Scientist: Which surface of the target does this antibody Fv cover?

Colleague: A mostly helical face of holo-[acyl-carrier-protein] synthase from Clostridia, where hydrophobic side chains lie among charged and polar ones. Every structure and outcome here is computed, so each verdict reflects a prediction and not an experiment.

Scientist: The target sequence is: MIIGVGVDTVEISRIEQSIQIEHFIHSVFTEGEIKNEHGNRAEYYATRFACKEAVFKALNRKLDFRTIETLNHEDGSPYVVNRYDVKNILISITTEAGLATAFCVIEN

The starting Fv, numbered sequentially along each chain, is: VH: QVQLQQPGAELVKPGASVKLSCKASGYNFDDHFMNWVKQRPGQGLEWIGNVYPDFDIINYNEKFKNKATLTVDTSSSTAYMQLSSLTSDDSAFYYCVRGGEDNPTYWGQGTLVTVSA VL: EIVMTQAAPSVPVTPGESVSISCRSSKSYVDSDAINYINWFLQRPGQSPQLLIYRVSNRASGVPDRFSGSGSETAFTLRTSRVEAEDVGVYYCMQLDHSPVTFGSGTKLELK

Computed backbone of the complex, before any changes:
């Protein structure tokens, strides 16, 4: 049963400015997400930021950003490490026209 | 010229709340961390938490999560910290600090909160 | 939580002496990313803290070149050559690689 949905869009350029501050990266992203960095740096972190916001919206509460960890399966698809009392957390991400968008569905 | 202006003192009663302000000028308020630091008279420094205003990212030291509430008003470039359920242990200087991660770092002059009956 | 230990609560000095102040972290920074955020602050009597050294070894703007920082892994050192009267105060180390940000307990530099 779907118990939550969330969507978030962020401008990649805003993230690009913020990630010039090394402390921003370490304050928002987990060590695993930093080690998982790939592709265009600003796009990578923008999609992960959008994922965290989408998860917050789907849970209907704001948590510490580092409590939400997003990684990739071997096939390259993104996922959220499920540390919550729910059955499934499903995500999808995309970038277009300078925006990063993430969508989250929570099932119980 | 970066400036962080804090009120000099606040006298409050036990059990009450107080909202401390830190008005920033001379830089882009939205894209820098604003930190809060506690120092009891004659004692060391404790980090309370910070805010990154652009994304409204708030981090708390677990010790202060139920004591302090951090907010910002980007239209006035002002950071706020509300301290709740005050006790004598809350009597201290409270500094706002822009940065701390890199040069330069700027400290306000601090607000002395005194909790007395 | 990372505990920052400054073993010496005070260091008495004679003006003109060279002095070192030590700070030790409960977690090694060798296993971290390339950049470590170990900072040093001086709090002179009646003043707010002032940044002296950032990221282990970089001297902040306006800080005299007699101040230097060094260290790696868990052990970090602030040095000042030829201590002056204005150097009196409490020296704090700080880490901000890991939440929560933590300070050392402070080392008071005082004239004999």
């Amino acid at each position: 049963m779907i118990i939550g949905v969330g969507v978030d869009t962020v401008e990649i350029s805003r993230i690009e400015q913020s990630i010039q501050i090394e402390h921003f990266i370490h304050s928002v992203f987990t060590e695993g997400e930093i080690k998982n960095e790939h592709g265009n740096r600003a796009e990578y972190y923008a999609t992960r930021f959008a994922c965290k916001e989408a998860v917050f919206k789907a849970l209907n509460r704001k948590l510490d950003f580092r409590t939400i960890e997003t990684l990739n399966h071997e096939d390259g698809s993104p996922y959220v490490v499920n540390r919550y009392d729910v059955k499934n957390i499903l995500i999808s991400i995309t970038t277009e026209a300078g925006l990063a968008t993430a969508f989250c569905v929570i099932e119980n | 010229q970066v400036q962080l202006q804090q009120p000099g003192a606040e006298l409050v009663k036990p059990g009450a709340s107080v909202k401390l302000s830190c008005k920033a000028s001379g830089y882009n308020f939205d894209d820098h961390f604003m930190n809060w630091v506690k120092q009891r008279p004659g004692q060391g420094l404790e980090w309370i938490g910070n805010v990154y205003p652009d994304f409204d990212i708030i981090n708390y030291n677990e010790k202060f999560k139920n004591k302090a509430t951090l907010t910002v008003d980007t239209s006035s470039s002002t950071a706020y910290m509300q301290l709740s359920s005050l006790t004598s242990d809350d009597s201290a200087f409270y500094y706002c600090v822009r940065g701390g991660e890199d040069n330069p770092t700027y400290w306000g002059q601090g607000t002395l909160v005194t909790v007395s009956a | 939580e990372i505990v920052m230990t400054q073993a010496a609560p005070s260091v008495p000095v004679t003006p003109g002496e060279s002095v070192s102040i030590s700070c030790r972290s409960s977690k090694s920074y060798v296993d971290s990313d390339a950049i470590n955020y170990i900072n040093w602050f001086l709090q002179r009597p009646g003043q707010s803290p002032q940044l002296l050294i950032y990221r282990v070894s970089n001297r902040a703007s306006g800080v005299p070149d007699r101040f230097s920082g060094s260290g790696s892994e868990t052990a970090f050192t602030l040095r000042t050559s030829r201590v002056e009267a204005e150097d009196v105060g409490v020296y704090y180390c700080m880490q901000l690689d890991h939440s929560p940000v933590t300070f050392g307990s402070g080392t008071k530099l005082e004239l004999k």

Call the best design so far the template, and compare each mutant with it. What does VL H98G do in CDR-L3?

Colleague: The histidine has no lasting target contact, and the modelled interface is essentially unchanged without it. Glycine grazes target R66, and VL K27 gains a salt bridge to target E31, but the replacement is not kept.

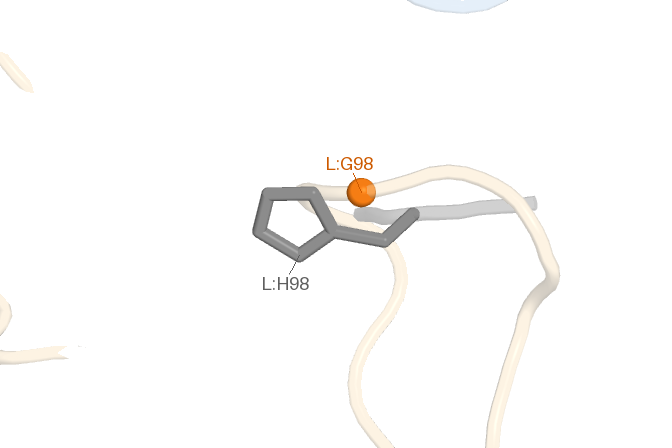
VL H98G is shown with the old side chain gray and the new residue orange; target residues, blue in other close-ups, are too distant to draw. The close-ups each come from a single predicted structure, whose polar contacts are dashed; the discussion ignores those that don't recur across predictions.

Scientist: What about VH G99E, at a CDR-H3 glycine with no steady contact?

Colleague: The modelled interface improves, making this the template. Glutamate hydrogen-bonds to target H23, while VH F33 and VH E101 stop packing against that histidine. The VL K27 salt bridge appears too, but it brings no benefit in the previous mutant, so the hydrogen bond is the likelier cause.

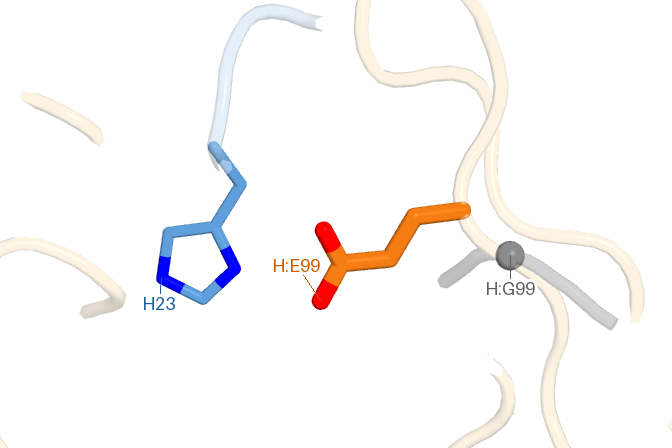
VH G99E is shown with target H23.

Scientist: VH F55, in CDR-H2, rests against target R14, I15, F24 and F49. How does F55I fare?

Colleague: It is computed to be strongly unfavorable. No reliable pose emerges, so I can only infer that a side chain branching next to the backbone fits this largely hydrophobic patch poorly.

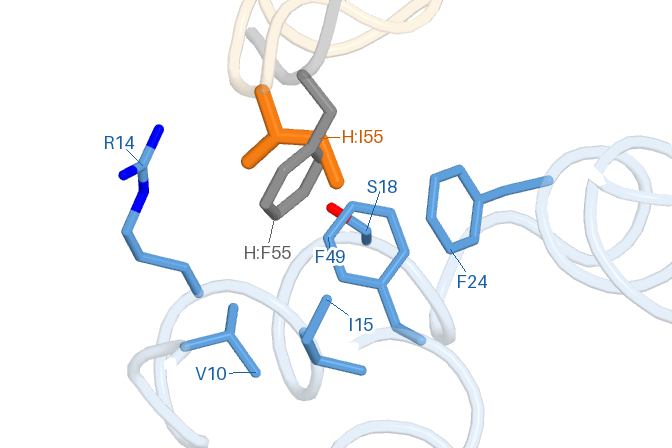
VH F55I is shown with target V10, R14, I15, S18, F24 and F49.

Scientist: And VH F33A, where the CDR-H1 ring lies against target F24 and S27?

Colleague: The modelled interface deteriorates sharply, and the binder cannot be placed with confidence. Alanine probably leaves too much space unfilled.

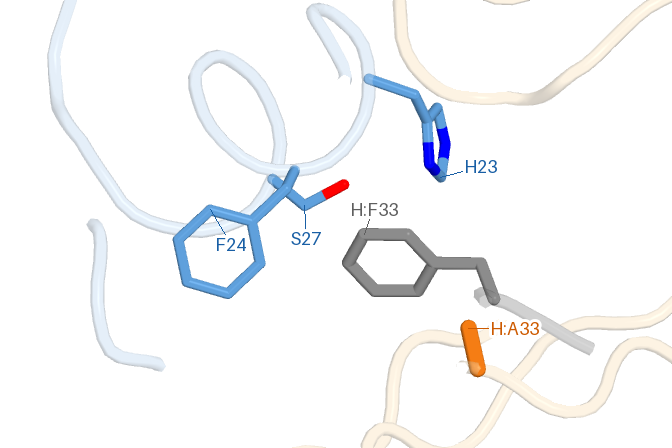
VH F33A is shown with target H23, F24 and S27.

Scientist: VH F55Y adds a hydroxyl to the ring facing target R14, I15, F24 and F49. What follows?

Colleague: A large deterioration in the modelled interface, again without a trustworthy pose. The hydroxyl may crowd the patch or be buried without a hydrogen-bond partner.

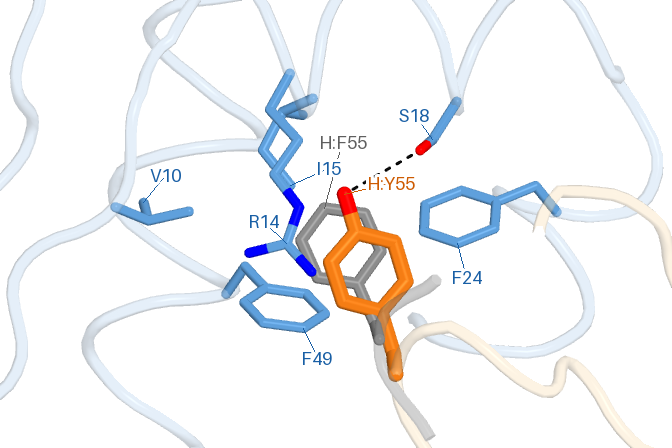
VH F55Y is shown with target V10, R14, I15, S18, F24 and F49.

Scientist: VL S99 in CDR-L3 only brushes target R66. What does S99L do?

Colleague: It is computed to be about neutral. Leucine packs against target S27 and R66, but the VL K27 salt bridge disappears, perhaps offsetting that. Serine stays.

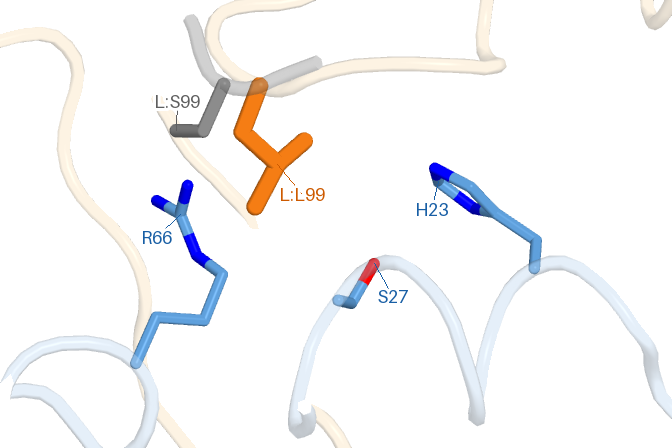
VL S99L is shown with target H23, S27 and R66.

Scientist: Suppose VH D31L and VH F55L come together. The CDR-H1 aspartate grazes target I21, and the phenylalanine occupies its hydrophobic patch.

Colleague: The modelled interface holds level, so neither is kept. VH L31 meets target Q17, VH N59 reaches target D64, and the VL K27 salt bridge is lost. VH L55 retains the ring's partners, suggesting that leucine's shape suits the patch better than isoleucine's, though the accompanying replacement could mask a cost.

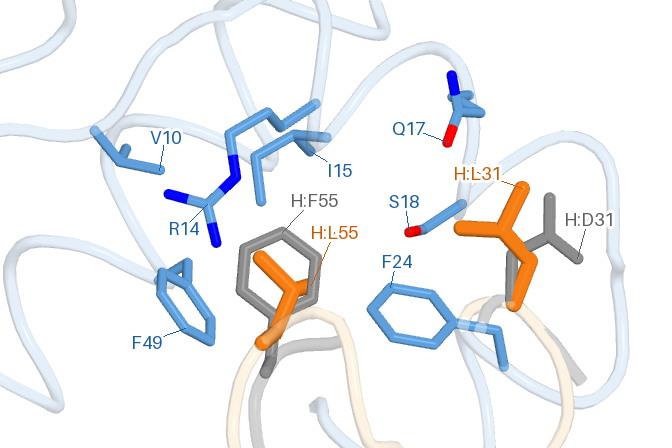
VH F55L and VH D31L are shown with target residues including R14, I15, Q17, F24 and F49.

Scientist: How about VH D54E with VL Y37L? The CDR-H2 aspartate makes a salt bridge and a backbone hydrogen bond with target R14, and the CDR-L1 tyrosine leans on target E22.

Colleague: The pair is computed to be favorable, and both enter the template. Glutamate keeps those links to target R14 and adds packing, while leucine contacts target E22 and H26. VL D97 gains a backbone hydrogen bond to target H26, and VL K27 loses its salt bridge. A closer fit at either site could explain the gain.

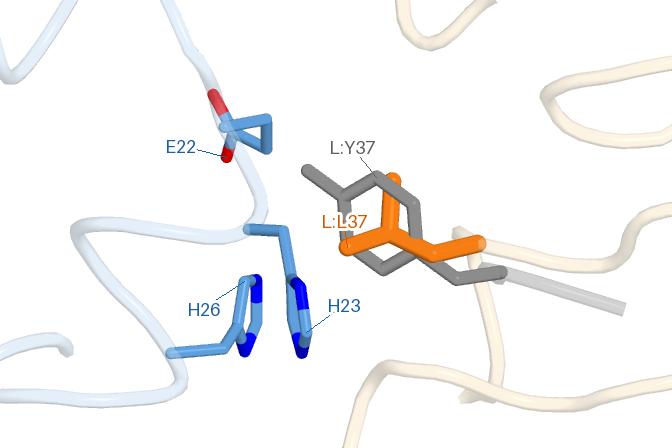
VL Y37L is shown with target E22, H23 and H26.

Scientist: VL D33 in CDR-L1 sits near target E31, another negative charge. What happens with D33S?

Colleague: The modelled interface hardly changes, and the template stands. Serine makes no steady contact, so the repulsion it removes is probably minor.

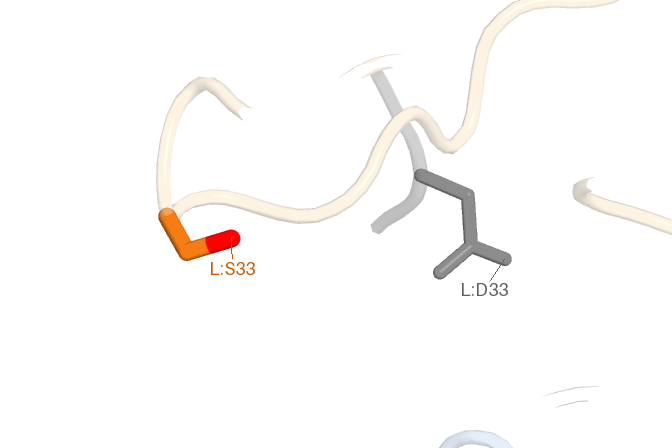
VL D33S is shown with the old binder laid onto the new pose and no target residue near enough to draw.

Scientist: Take VH G100Q with VL D97W. The CDR-H3 glycine skims target I21, and the CDR-L3 aspartate has that backbone bond to target H26.

Colleague: Together they are computed to be roughly neutral and are not carried forward. Glutamine finds no stable partner, and tryptophan trades the hydrogen bond for packing on target H26, possibly an even exchange.

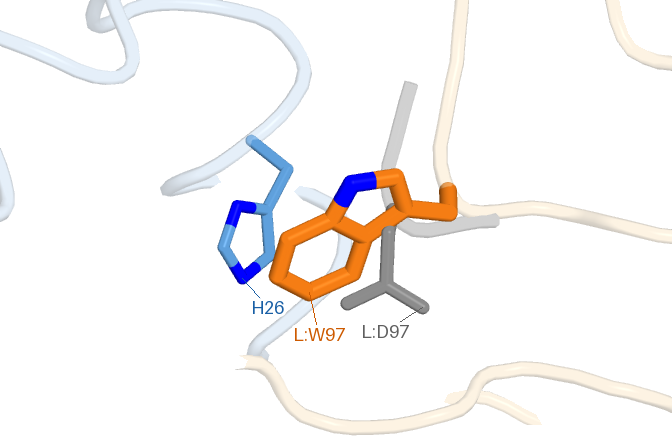
VL D97W is shown with target H26.

Scientist: What of VH Y52L with VL D33P? The CDR-H2 tyrosine hydrogen-bonds to target S18 and packs against it and target F24, while the aspartate lies near target E31.

Colleague: The modelled interface deteriorates greatly. Leucine keeps target F24 but loses S18, and proline contacts target K35. VH I57 also leaves target F24, and VH D31 loses a hydrogen bond to target Q17. Losing the tyrosine is a plausible cause, but proline may also distort its loop.

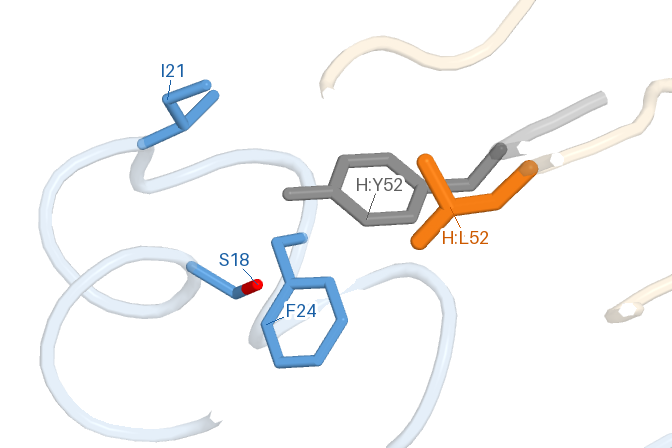
VH Y52L is shown with target S18, I21 and F24.

Scientist: And VH H32Y with VL L96N? The CDR-H1 histidine has no regular target partner, and the CDR-L3 leucine sits against target H23.

Colleague: This mutant is computed to be highly unfavorable. Tyrosine makes no lasting contact, while asparagine still packs against target H23 and adds a hydrogen bond. The contacts do not explain the loss, and neither replacement can be singled out.

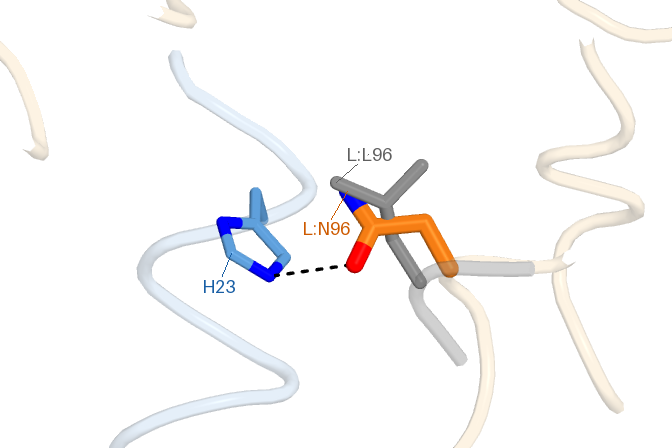
VL L96N is shown with target H23.

Scientist: VH E101K reverses a CDR-H3 charge that lightly touches target Q20 and I21. What is predicted?

Colleague: An improvement in the modelled interface, so lysine joins the template. It packs against target I21, although VH D31 loses its bond to target Q17. With no new salt bridge, the benefit may come from lysine's long hydrocarbon stem.

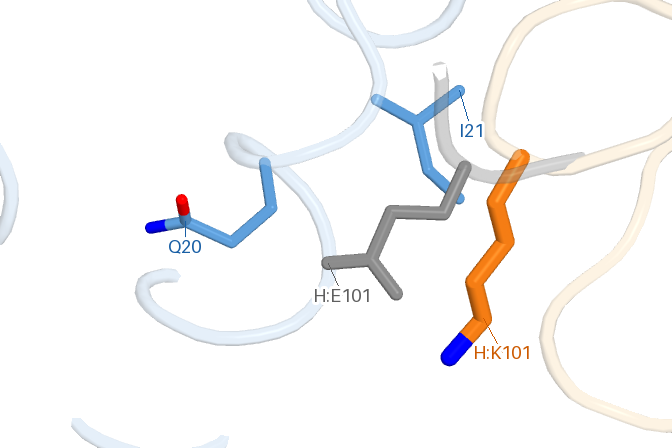
VH E101K is shown with target Q20 and I21.

Scientist: What does VH F33I do, replacing the ring beside target F24 and S27?

Colleague: It is computed to be favorable and is carried forward. Isoleucine keeps target F24, VH F55 gains target V10, VH K101 shifts from target I21 to Q20, and VH I57 loses target F24. Given the alanine result, this position seems to need hydrophobic bulk, with a side chain smaller than phenylalanine letting its neighbors settle.

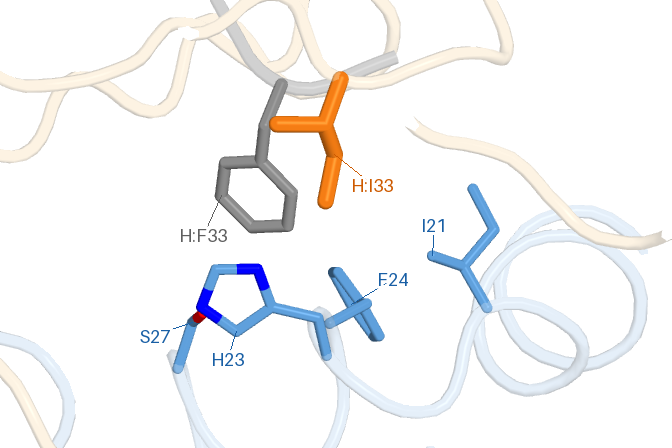
VH F33I is shown with target I21, H23, F24 and S27.

Scientist: VH Y52F removes the hydroxyl from the tyrosine contacting target S18 and F24. How does that go?

Colleague: The modelled interface deteriorates, so tyrosine stays. Phenylalanine packs against both residues, but the hydrogen bond to target S18 is gone and VH F55 loses target V10. The hydroxyl probably helps position the loop.

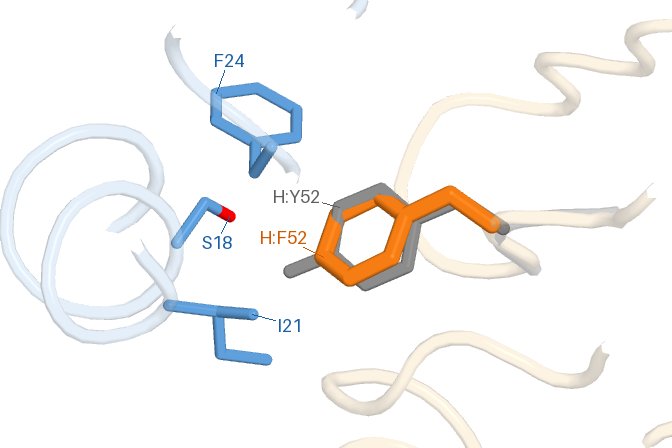
VH Y52F is shown with target S18, I21 and F24.

Scientist: What about VL V101S, at a CDR-L3 valine just within reach of target H23?

Colleague: The computed effect is negligible, and valine remains. Serine hydrogen-bonds to target H23, which may only repay the cost of shedding water.

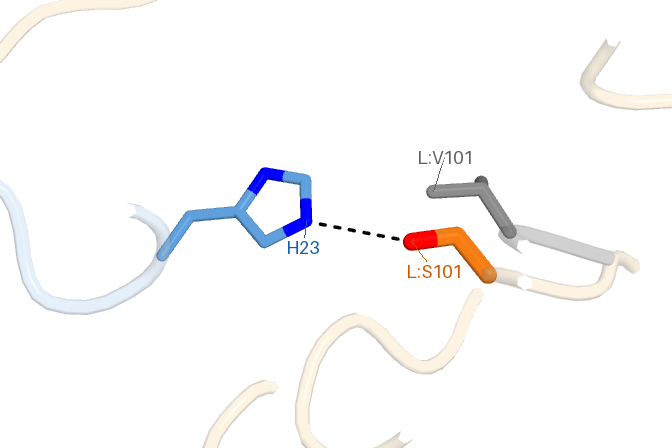
VL V101S is shown with target H23.

Scientist: And VL H98G with VL P100S in CDR-L3? The histidine now grazes target E31, and the proline has no steady contact.

Colleague: The modelled interface improves, and both are kept. Glycine lightly touches target H23, H26, S27 and R66, and the new serine brushes target H23. VL S99 gains a backbone hydrogen bond to target H23, while VH Y52 picks up target I21 and VH I57 regains target F24. A more flexible loop may seat better. H98G alone is neutral on the starting template, but P100S is never tried alone, so the credit goes to the pair.

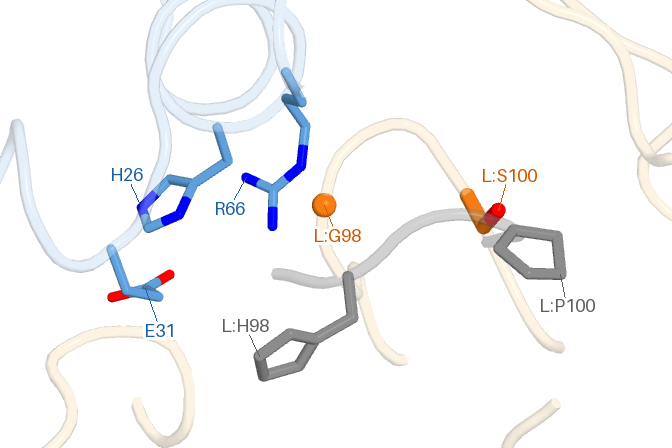
VL H98G and VL P100S are shown with target H26, E31 and R66.

Scientist: Which design is best overall?

Colleague: That one, with VH F33I, D54E, G99E and E101K, plus VL Y37L, H98G and P100S. Its modelled interface is confidently placed and greatly improved over the start. Its sequence is: VH: QVQLQQPGAELVKPGASVKLSCKASGYNFDDHIMNWVKQRPGQGLEWIGNVYPEFDIINYNEKFKNKATLTVDTSSSTAYMQLSSLTSDDSAFYYCVREGKDNPTYWGQGTLVTVSA VL: EIVMTQAAPSVPVTPGESVSISCRSSKSYVDSDAINLINWFLQRPGQSPQLLIYRVSNRASGVPDRFSGSGSETAFTLRTSRVEAEDVGVYYCMQLDGSSVTFGSGTKLELK

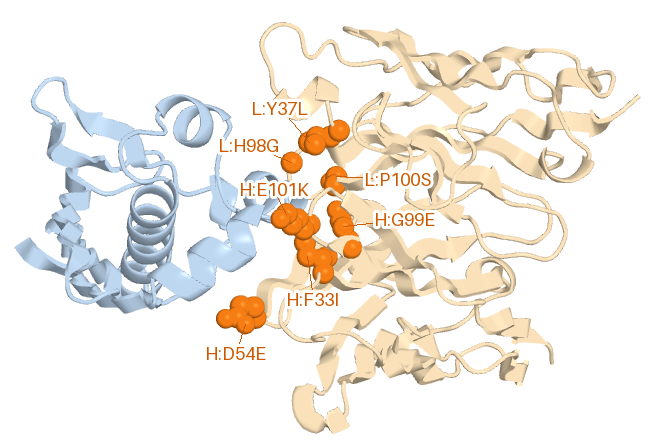
The final complex is shown with the target pale blue, the binder pale orange and side chains that differ from the start as orange spheres.

Scientist: So what does this target want from a binder?

Colleague: The predictions favor hydrophobic packing around target F24, supported by well-placed polar bonds. In CDR-H2, that means VH F55 against target V10, I15, F24 and F49, VH I57 against target F24 and F65, the VH Y52 hydroxyl on target S18, and an acidic VH 54 paired with target R14. VH 33 does best with a medium-sized hydrophobic side chain.

Around target H23, they favor a hydrogen bond from VH E99, packing from VL L96, and a backbone bond from VL S99, flanked by glycine and serine. VH K101 covers target Q20, and VL L37, favored together with VH E54, covers target E22 and H26.

They disfavor isoleucine or tyrosine at VH 55, alanine at VH 33, losing the VH Y52 hydroxyl, and pairing VH H32Y with VL L96N. Simply adding a contact or removing a like charge is often not enough to improve the modelled interface.